The target is a phage NinH family protein from Serratia.

Target sequence: MDHLPTGVSTIPAILSAKTTNQTQLSVTLEISRGTLRKYLHDNAGAYHVVVNGVFYSRQGYQNGAAKQ

Starting binder: SKKRQLRRLQVLKDFYKEQLKLEKNKTTKIAIKSLISLISLAQVAVKLPKEAPIPKSLIKKAAKLAKLAKKVIRNTLEIVVDFIKNIVKKLSQ

This is the structural model for those sequences.
């Protein structure tokens, strides 16, 4: 755990809580399943974060994957 | 797209306003205030007409605020700061 503030999480952390699944989470975050799979192993949040249900990622890494 | 970007910026702004209320360290408070200011700047930039040039002084101020914000929170903040800076930078292109 990287001392993430309350309300900040990652896709792997959300999935490991077993409160949702990949399909449902991709809808909730408004990203494609392909984008979601890209970050399944980013446990420390080096390239993405989820803040209060909103997905953010490093621009150079997610080139065009985030919905605008 | 502007509406979505404004919503995403407001989520971050509200989040860091709450973090500011909880923070007791003076240096950390300054960093959080700088980040909130940076988010406000990005919201202004998103609202500008596409034809309007973004002043170089605004971009310079955004870079300074981002540097101050990064002093406190490394990995999570870097992603948020990069997101905000890309909004400002993309509109300046």
């Amino acid at each position: 755990m990287d001392h993430l503030p309350t309300g900040v999480s990652t896709i792997p952390a959300i999935l490991s809580a077993k409160t949702t699944n990949q399909t449902q989470l991709s809808v909730t975050l408004e990203i494609s399943r392909g984008t979601l799979r890209k970050y399944l192993h980013d446990n420390a949040g080096a390239y993405h974060v989820v803040v209060n249900g909103v997905f953010y990622s490093r621009q150079g890494y997610q080139n065009g994957a985030a919905k605008q | 797209s502007k509406k979505r970007q404004l919503r995403r910026l407001q989520v971050l702004k509200d989040f860091y306003k709450e973090q500011l209320k909880l923070e007791k360290n003076k240096t950390t408070k300054i960093a959080i205030k700088s980040l909130i200011s940076l988010i406000s700047l990005a919201q202004v930039a998103v609202k500008l007409p596409k034809e309007a040039p973004i002043p170089k002084s605004l971009i310079k101020k955004a870079a300074k605020l981002a540097k101050l914000a990064k002093k406190v929170i490394r990995n999570t903040l870097e992603i948020v700061v990069d997101f905000i800076k890309n909004i400002v930078k993309k509109l300046s292109q």

All structures and binding changes here are computed from modelled interfaces, not measured.

Predicted binding after Arg7Gly/Phe15Met is greatly reduced. In the starting binder, Arg7 forms a salt bridge with target Glu30, while Phe15 lies against target Pro5, Gly7, Val8 and Val51. The variant cannot be placed reliably. Glycine gives up the charge and may loosen helix 1, though methionine could share the blame.

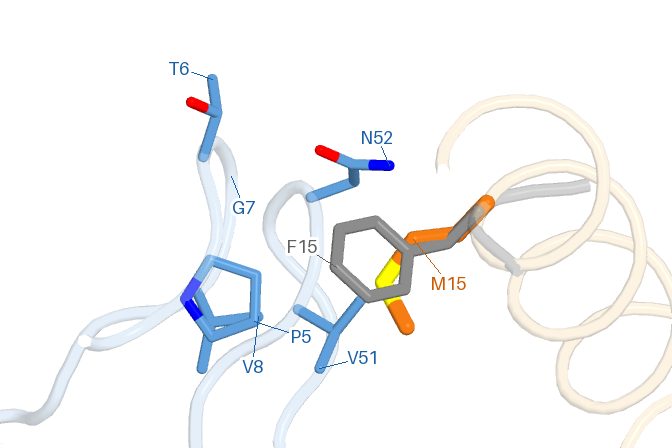
Phe15Met overlaid on the starting pose near target Pro5, Val8 and Val51, with the old side chain gray, the new orange and target residues blue. These views use one predicted model apiece and draw its polar contacts as dashes; the discussion ignores those that don't recur across predictions.

In this model, Val11Ile/Phe15Ile appears to leave the binder worse at binding, with an uncertain pose. Binder Val11 normally meets target Val51 and Val54. Both replacements remain hydrophobic, so the difficulty may be shape: isoleucine branches close to the backbone and has few ways to fit.

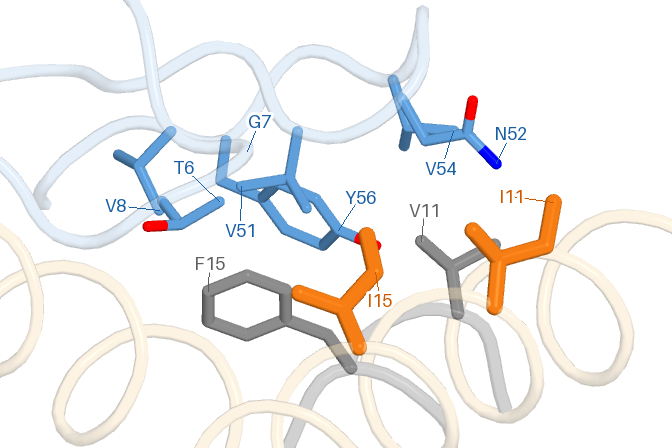
Val11Ile/Phe15Ile near target Val8, Val51 and Val54.

The Arg4His/Arg8Met variant is predicted to engage the target far less strongly than the incumbent, still the starting binder, and has no dependable pose. Binder Arg4 pairs with target Glu30. Binder Arg8 rests on target Val54 and Tyr56 and hydrogen-bonds to the Phe55 backbone. Methionine could mimic its greasy stem, but not its hydrogen-bonding tip.

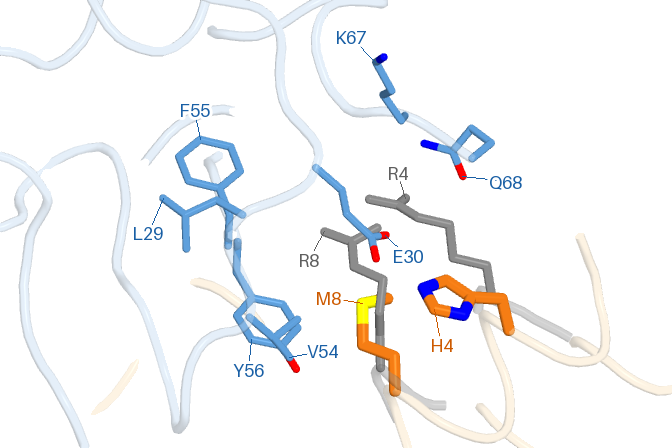
Arg4His/Arg8Met overlaid on the starting pose near target Glu30, Val54, Phe55 and Tyr56.

Modelled binding after Leu12Tyr/Ile79Gln falls sharply, and the pose becomes unclear. Binder Leu12 touches target Val51 and Tyr56, while Ile79, on helix 4, nestles among target Tyr47, His48, Tyr56, Ser57 and Arg58. Either extra bulk at 12 or a polar amide at 79 could disturb this fit.

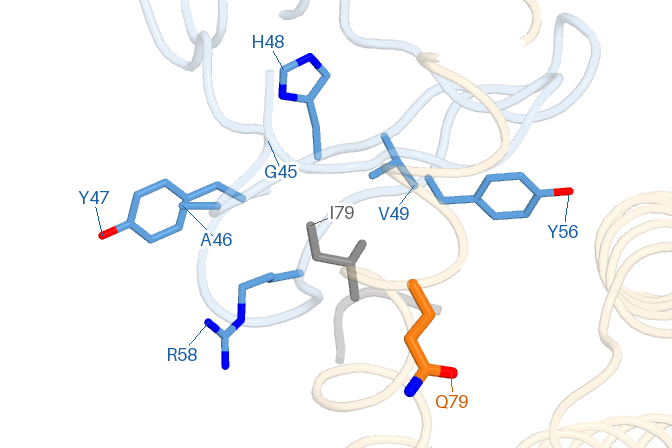
Ile79Gln overlaid on the starting pose near target Tyr47, His48 and Tyr56.

Phe15Asn/Ile79Arg appears to make the modelled binder much worse, again without a trustworthy pose. Both binder positions lose well-engaged hydrophobic side chains. Burying polar groups costs them their water, and a new arginine might also repel target Arg58.

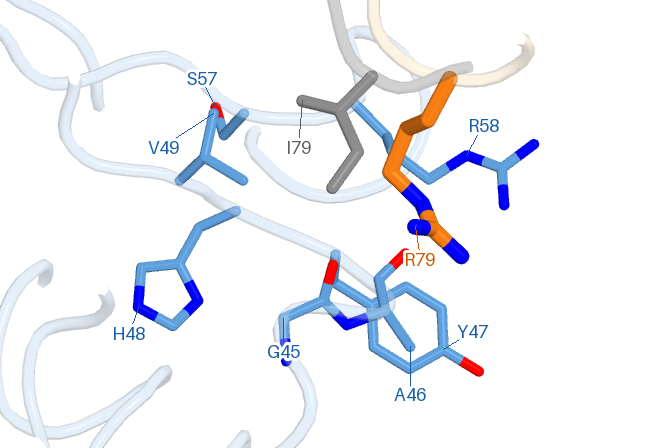
Ile79Arg overlaid on the starting pose near target Tyr47, Val49 and Arg58.

The Phe15Leu/Leu48Asp variant is expected to bind far more strongly and becomes the incumbent. Binder Leu15 keeps target Gly7, Val8 and Val51 but releases Pro5, and the pose shifts. Binder Gln19 gains a hydrogen bond to the target Thr6 backbone, and binder Val72 reaches target His3 and Leu4, although binder Leu12 loses target Val51. The smaller leucine may let the helices settle differently. Binder position 48, in a loop, has no lasting target contact either way, but an indirect contribution remains possible.

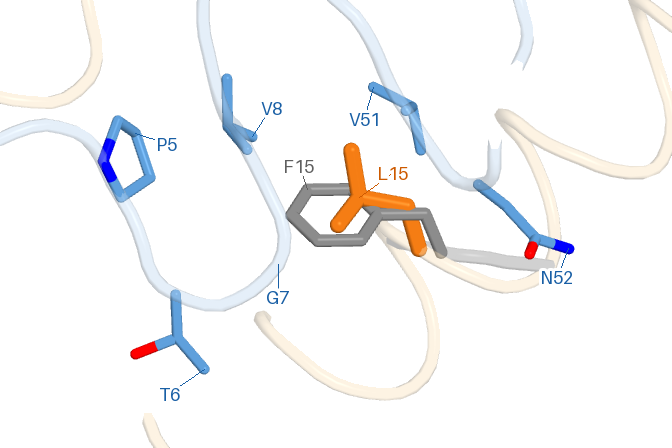
Phe15Leu near target Pro5, Gly7, Val8 and Val51.

Predicted binding after Ala31Val/Asp82His improves, and both replacements are carried forward. Binder Asp82 only grazes target Arg58 and Gln59 in the shifted pose, whereas histidine lies against both and hydrogen-bonds to the Gln59 backbone. Binder Leu22 also gains target Thr6. The ring offers a plausible explanation, though Val31, on helix 2 without steady target contact, is never tested separately.

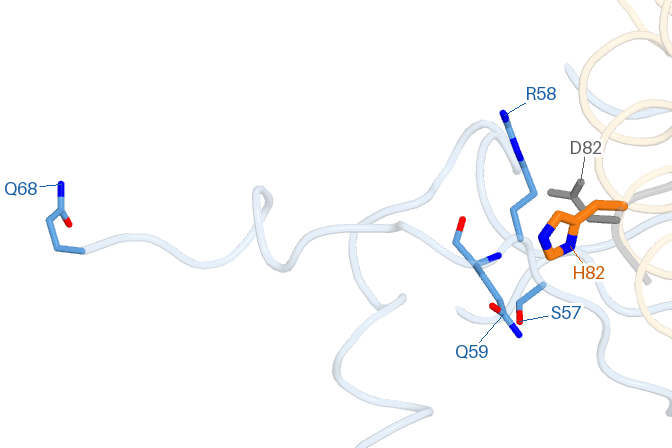
Asp82His near target Arg58 and Gln59.

In this model, Ile73Met/Asn75Ser leaves the binder worse at binding. Binder position 73 loses its hold on target Pro5, and position 75 trades contact with target Ala46 for a hydrogen bond to the Gly45 backbone. Binder Gln19 and Thr76 pick up Pro5, but Leu22 and Val72 lose their target contacts, which may outweigh the gains.

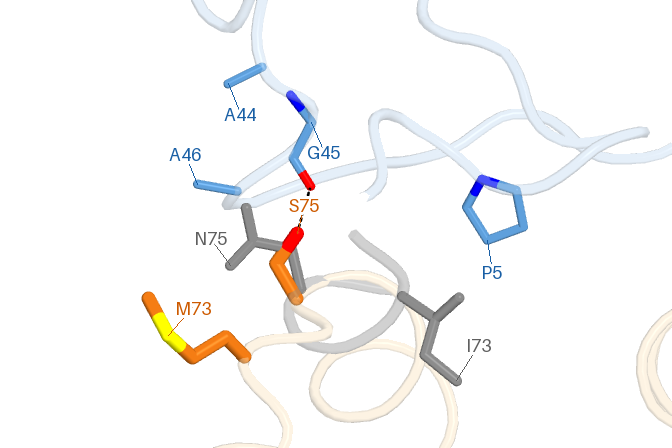
Ile73Met/Asn75Ser near target Pro5, Gly45 and Ala46.

The Gln19Tyr/Glu78Gln variant is predicted to engage the target far less strongly than the incumbent. Binder Tyr19 retains the hydrogen bond to the target Thr6 backbone and leans on Pro5 and Thr6, but neutralizing binder Glu78 removes its salt bridge with target Arg58. Binder Asn75 and His82 gain hydrogen bonds, while Leu15, Leu22 and Val72 shed contacts. Extra hydrogen bonds apparently cannot repay the lost charge pairing and packing.

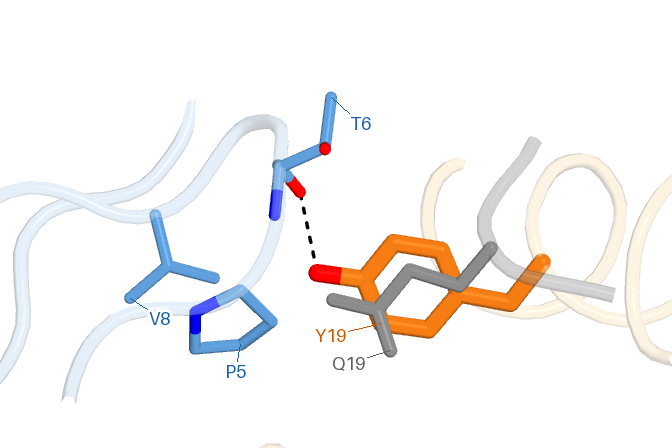
Gln19Tyr near target Pro5, Thr6 and Val8.

Computed binding after Asn75Val/Ile79Thr drops steeply. Binder Val75 still touches target Ala46, but Thr79 keeps only target Tyr56, Ser57 and Arg58, losing Tyr47, His48 and Val49. Binder Leu22 also leaves target Thr6. Threonine is shorter and more polar than isoleucine, and probably underfills this site.

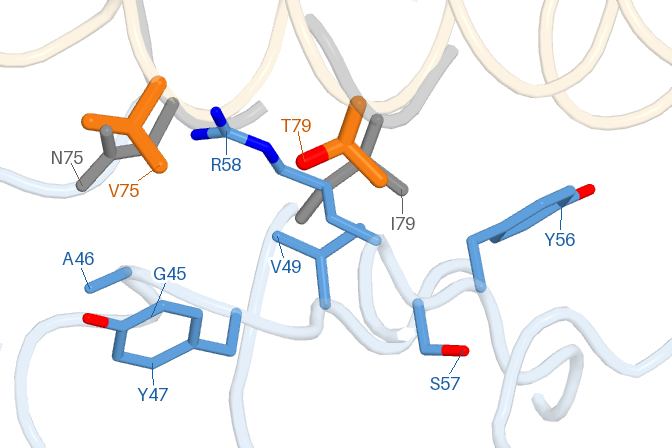
Asn75Val/Ile79Thr near target Ala46, Tyr47, Val49 and Tyr56.

Arg8Gly/Leu12Ile appears to leave the modelled binder much worse, with no settled pose. Glycine removes the binder side chain that covers target Val54 and Tyr56 and bonds to the Phe55 backbone. Isoleucine also reshapes the neighboring contact with Tyr56, so both may matter.

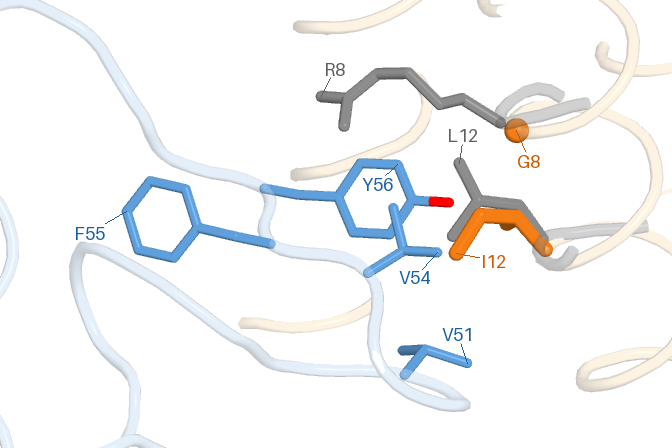
Arg8Gly/Leu12Ile overlaid on the incumbent's pose near target Val54, Phe55 and Tyr56.

The Arg4Tyr/Leu15Gln variant is expected to bind far less strongly, and its placement is unreliable. Tyrosine cannot reproduce the binder's salt bridge to target Glu30. Glutamine brings an amide to the position facing target Gly7, Val8 and Val51, whose side chains offer it no hydrogen-bond partner.

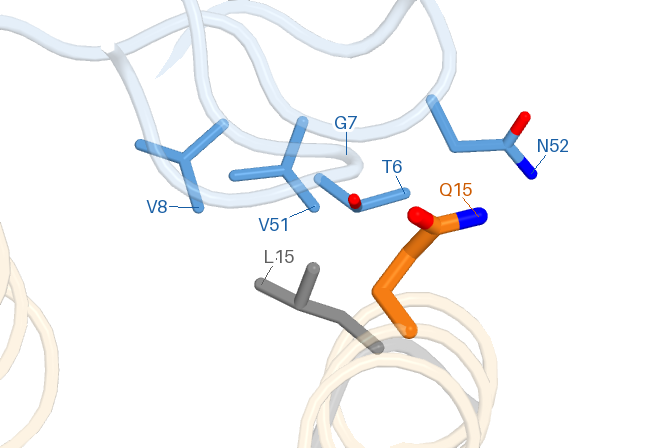
Leu15Gln near target Gly7, Val8 and Val51.

Predicted binding after Val72Leu/Phe83Leu is greatly reduced, leaving the pose in doubt. Binder Val72 fits against target His3 and Leu4, and Phe83 against target Tyr56. Leucine might crowd the former site and provide too little flat surface at the latter.

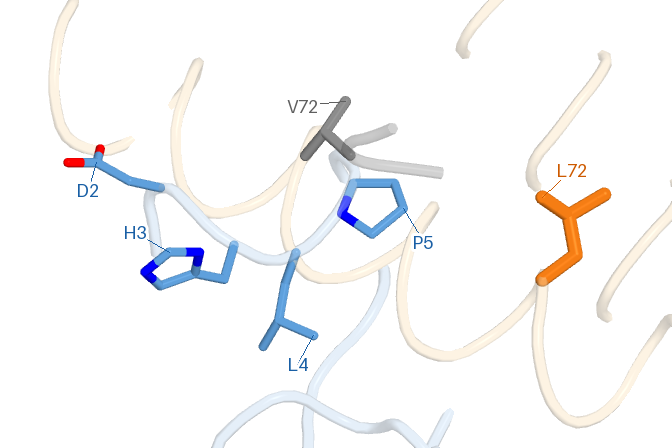
Val72Leu overlaid on the incumbent's pose near target His3 and Leu4.

In this model, Arg7Phe/Gln19Ile makes the binder much worse at binding. Binder Arg7 now only brushes target Glu30 and Val54, and phenylalanine makes firmer contact with Val54. Binder Ile19 touches target Pro5 but loses the hydrogen bond to Thr6, while binder Leu22 and Thr76 lose target Thr6 and Val49, respectively. Added hydrophobic contact seems a poor exchange here.

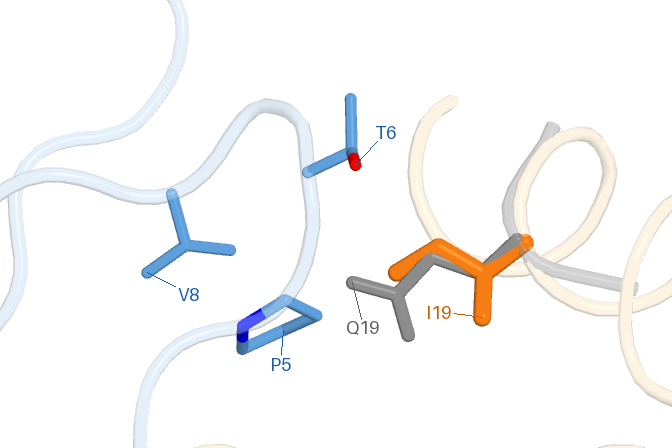
Gln19Ile near target Pro5, Thr6 and Val8.

The Leu22Tyr/Phe83Pro variant is predicted to engage the target far more weakly than the incumbent, without a clear pose. Tyrosine enlarges the binder side chain beside target Thr6. Proline removes the ring facing target Tyr56 and, lacking a backbone NH, may distort helix 4.

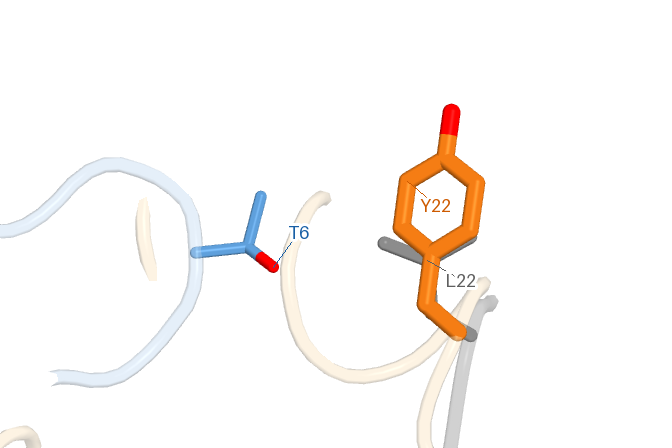
Leu22Tyr overlaid on the incumbent's pose near target Thr6.

Modelled binding after Arg4Tyr/Thr76Leu falls sharply. Binder Tyr4 merely skims target Leu29 and Glu30, and the salt bridge disappears. Binder Leu76 keeps target Val8 and Val49 and adds Pro5, as does binder Gln19, but binder Leu15 loses target Gly7 and Leu22 leaves Thr6. The missing charge or crowding by leucine could be responsible.

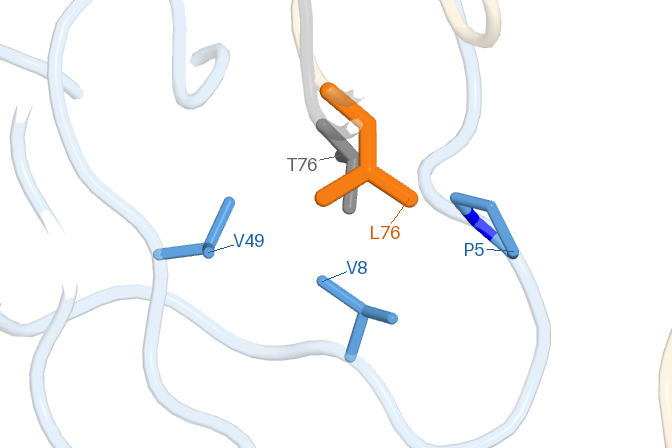
Thr76Leu near target Pro5, Val8 and Val49.

Thr76Val/His82Asp appears to leave the modelled binder much worse. Although similar in size to threonine, binder Val76 loses target Val8 and Val49 and only grazes Leu4 and Pro5. Binder Asp82 forms a salt bridge with target Arg58 but surrenders histidine's contacts with Gln59, and binder Leu22 and Val72 disengage. The new charge pair does not seem to compensate.

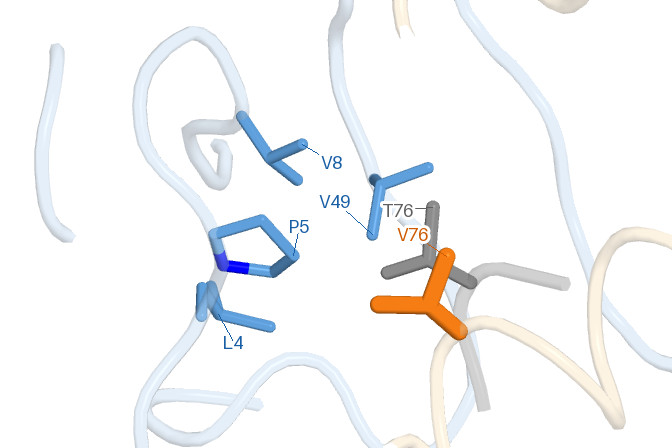
Thr76Val near target Leu4, Pro5, Val8 and Val49.

The Arg4Asn/Leu12Tyr variant is expected to bind far less strongly and cannot be positioned with confidence. Binder Asn4 is short and neutral, a poor substitute opposite target Glu30. Tyr12 may be too bulky beside target Tyr56, though both designs containing it also alter another contact.

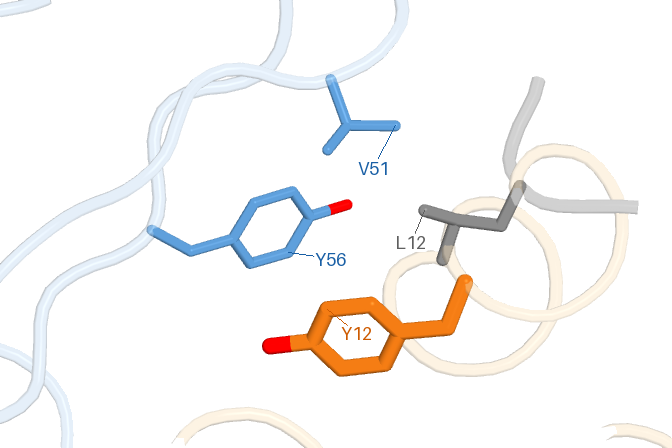
Leu12Tyr near target Val51 and Tyr56.

Predicted binding after Val81Ile/Phe83Tyr improves, making this design the incumbent. Binder Tyr83 preserves the aromatic contact with target Tyr56, unlike the leucine and proline tried there. Binder position 81 has no consistent target contact before or after. The contacts do not explain the gain or show which replacement supplies it.

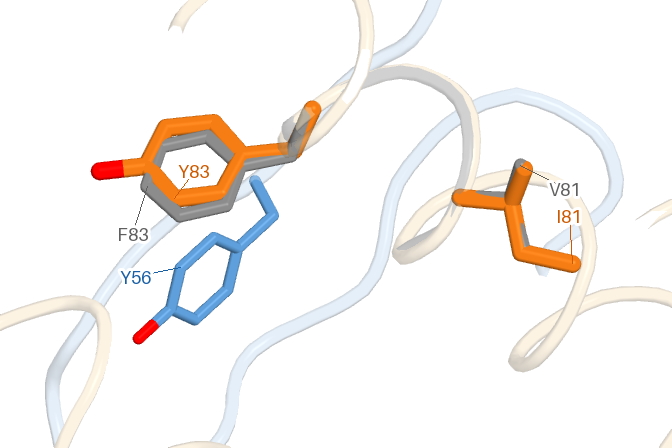
Val81Ile/Phe83Tyr, with target Tyr56.

The best design overall therefore combines Phe15Leu, Ala31Val, Leu48Asp, Val81Ile, Asp82His and Phe83Tyr. It is predicted to bind far better than the starting binder, with a confidently modelled interface.

Final binder: SKKRQLRRLQVLKDLYKEQLKLEKNKTTKIVIKSLISLISLAQVAVKDPKEAPIPKSLIKKAAKLAKLAKKVIRNTLEIVIHYIKNIVKKLSQ

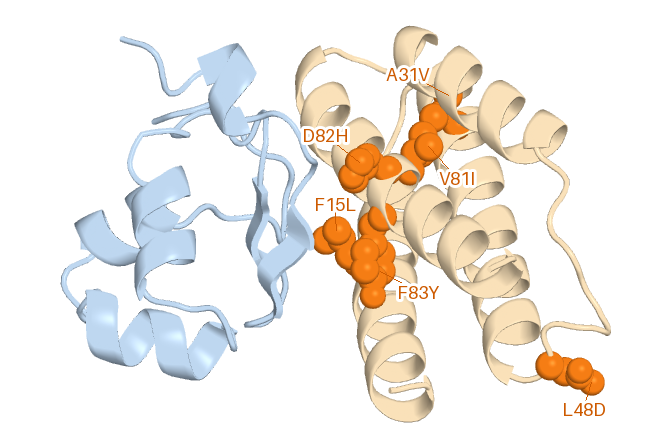
The final complex, with the target pale blue, the binder pale orange and side chains that differ from the start as orange spheres.

The predictions favor a binder that meets this target with helices 1 and 4, though paired replacements make each individual preference an inference. On helix 1, they favor arginine at 4 for target Glu30, arginine at 8 for the Val54 to Tyr56 strand, and compact hydrophobic side chains in Val11, Leu12 and Leu15. Binder Gln19 supplies a hydrogen bond to the target Thr6 backbone, with Leu22 alongside.

On helix 4, they favor Val72 and Ile73 against the target's N-terminal loop, Asn75 beside target Ala44 to Ala46, and Thr76 against target Val8 and Val49. Binder Ile79 provides broad hydrophobic contact, Glu78 an acid for target Arg58, His82 a ring and hydrogen bond for target Gln59, and Tyr83 an aromatic partner for target Tyr56.

The predictions argue against polar side chains at binder positions 15 and 79, glycine or proline in these helices, and removing the charges at 4, 8 and 78. They also discourage extra bulk at 12, 22, 72 and 76, and gaining a local contact at the expense of established ones elsewhere.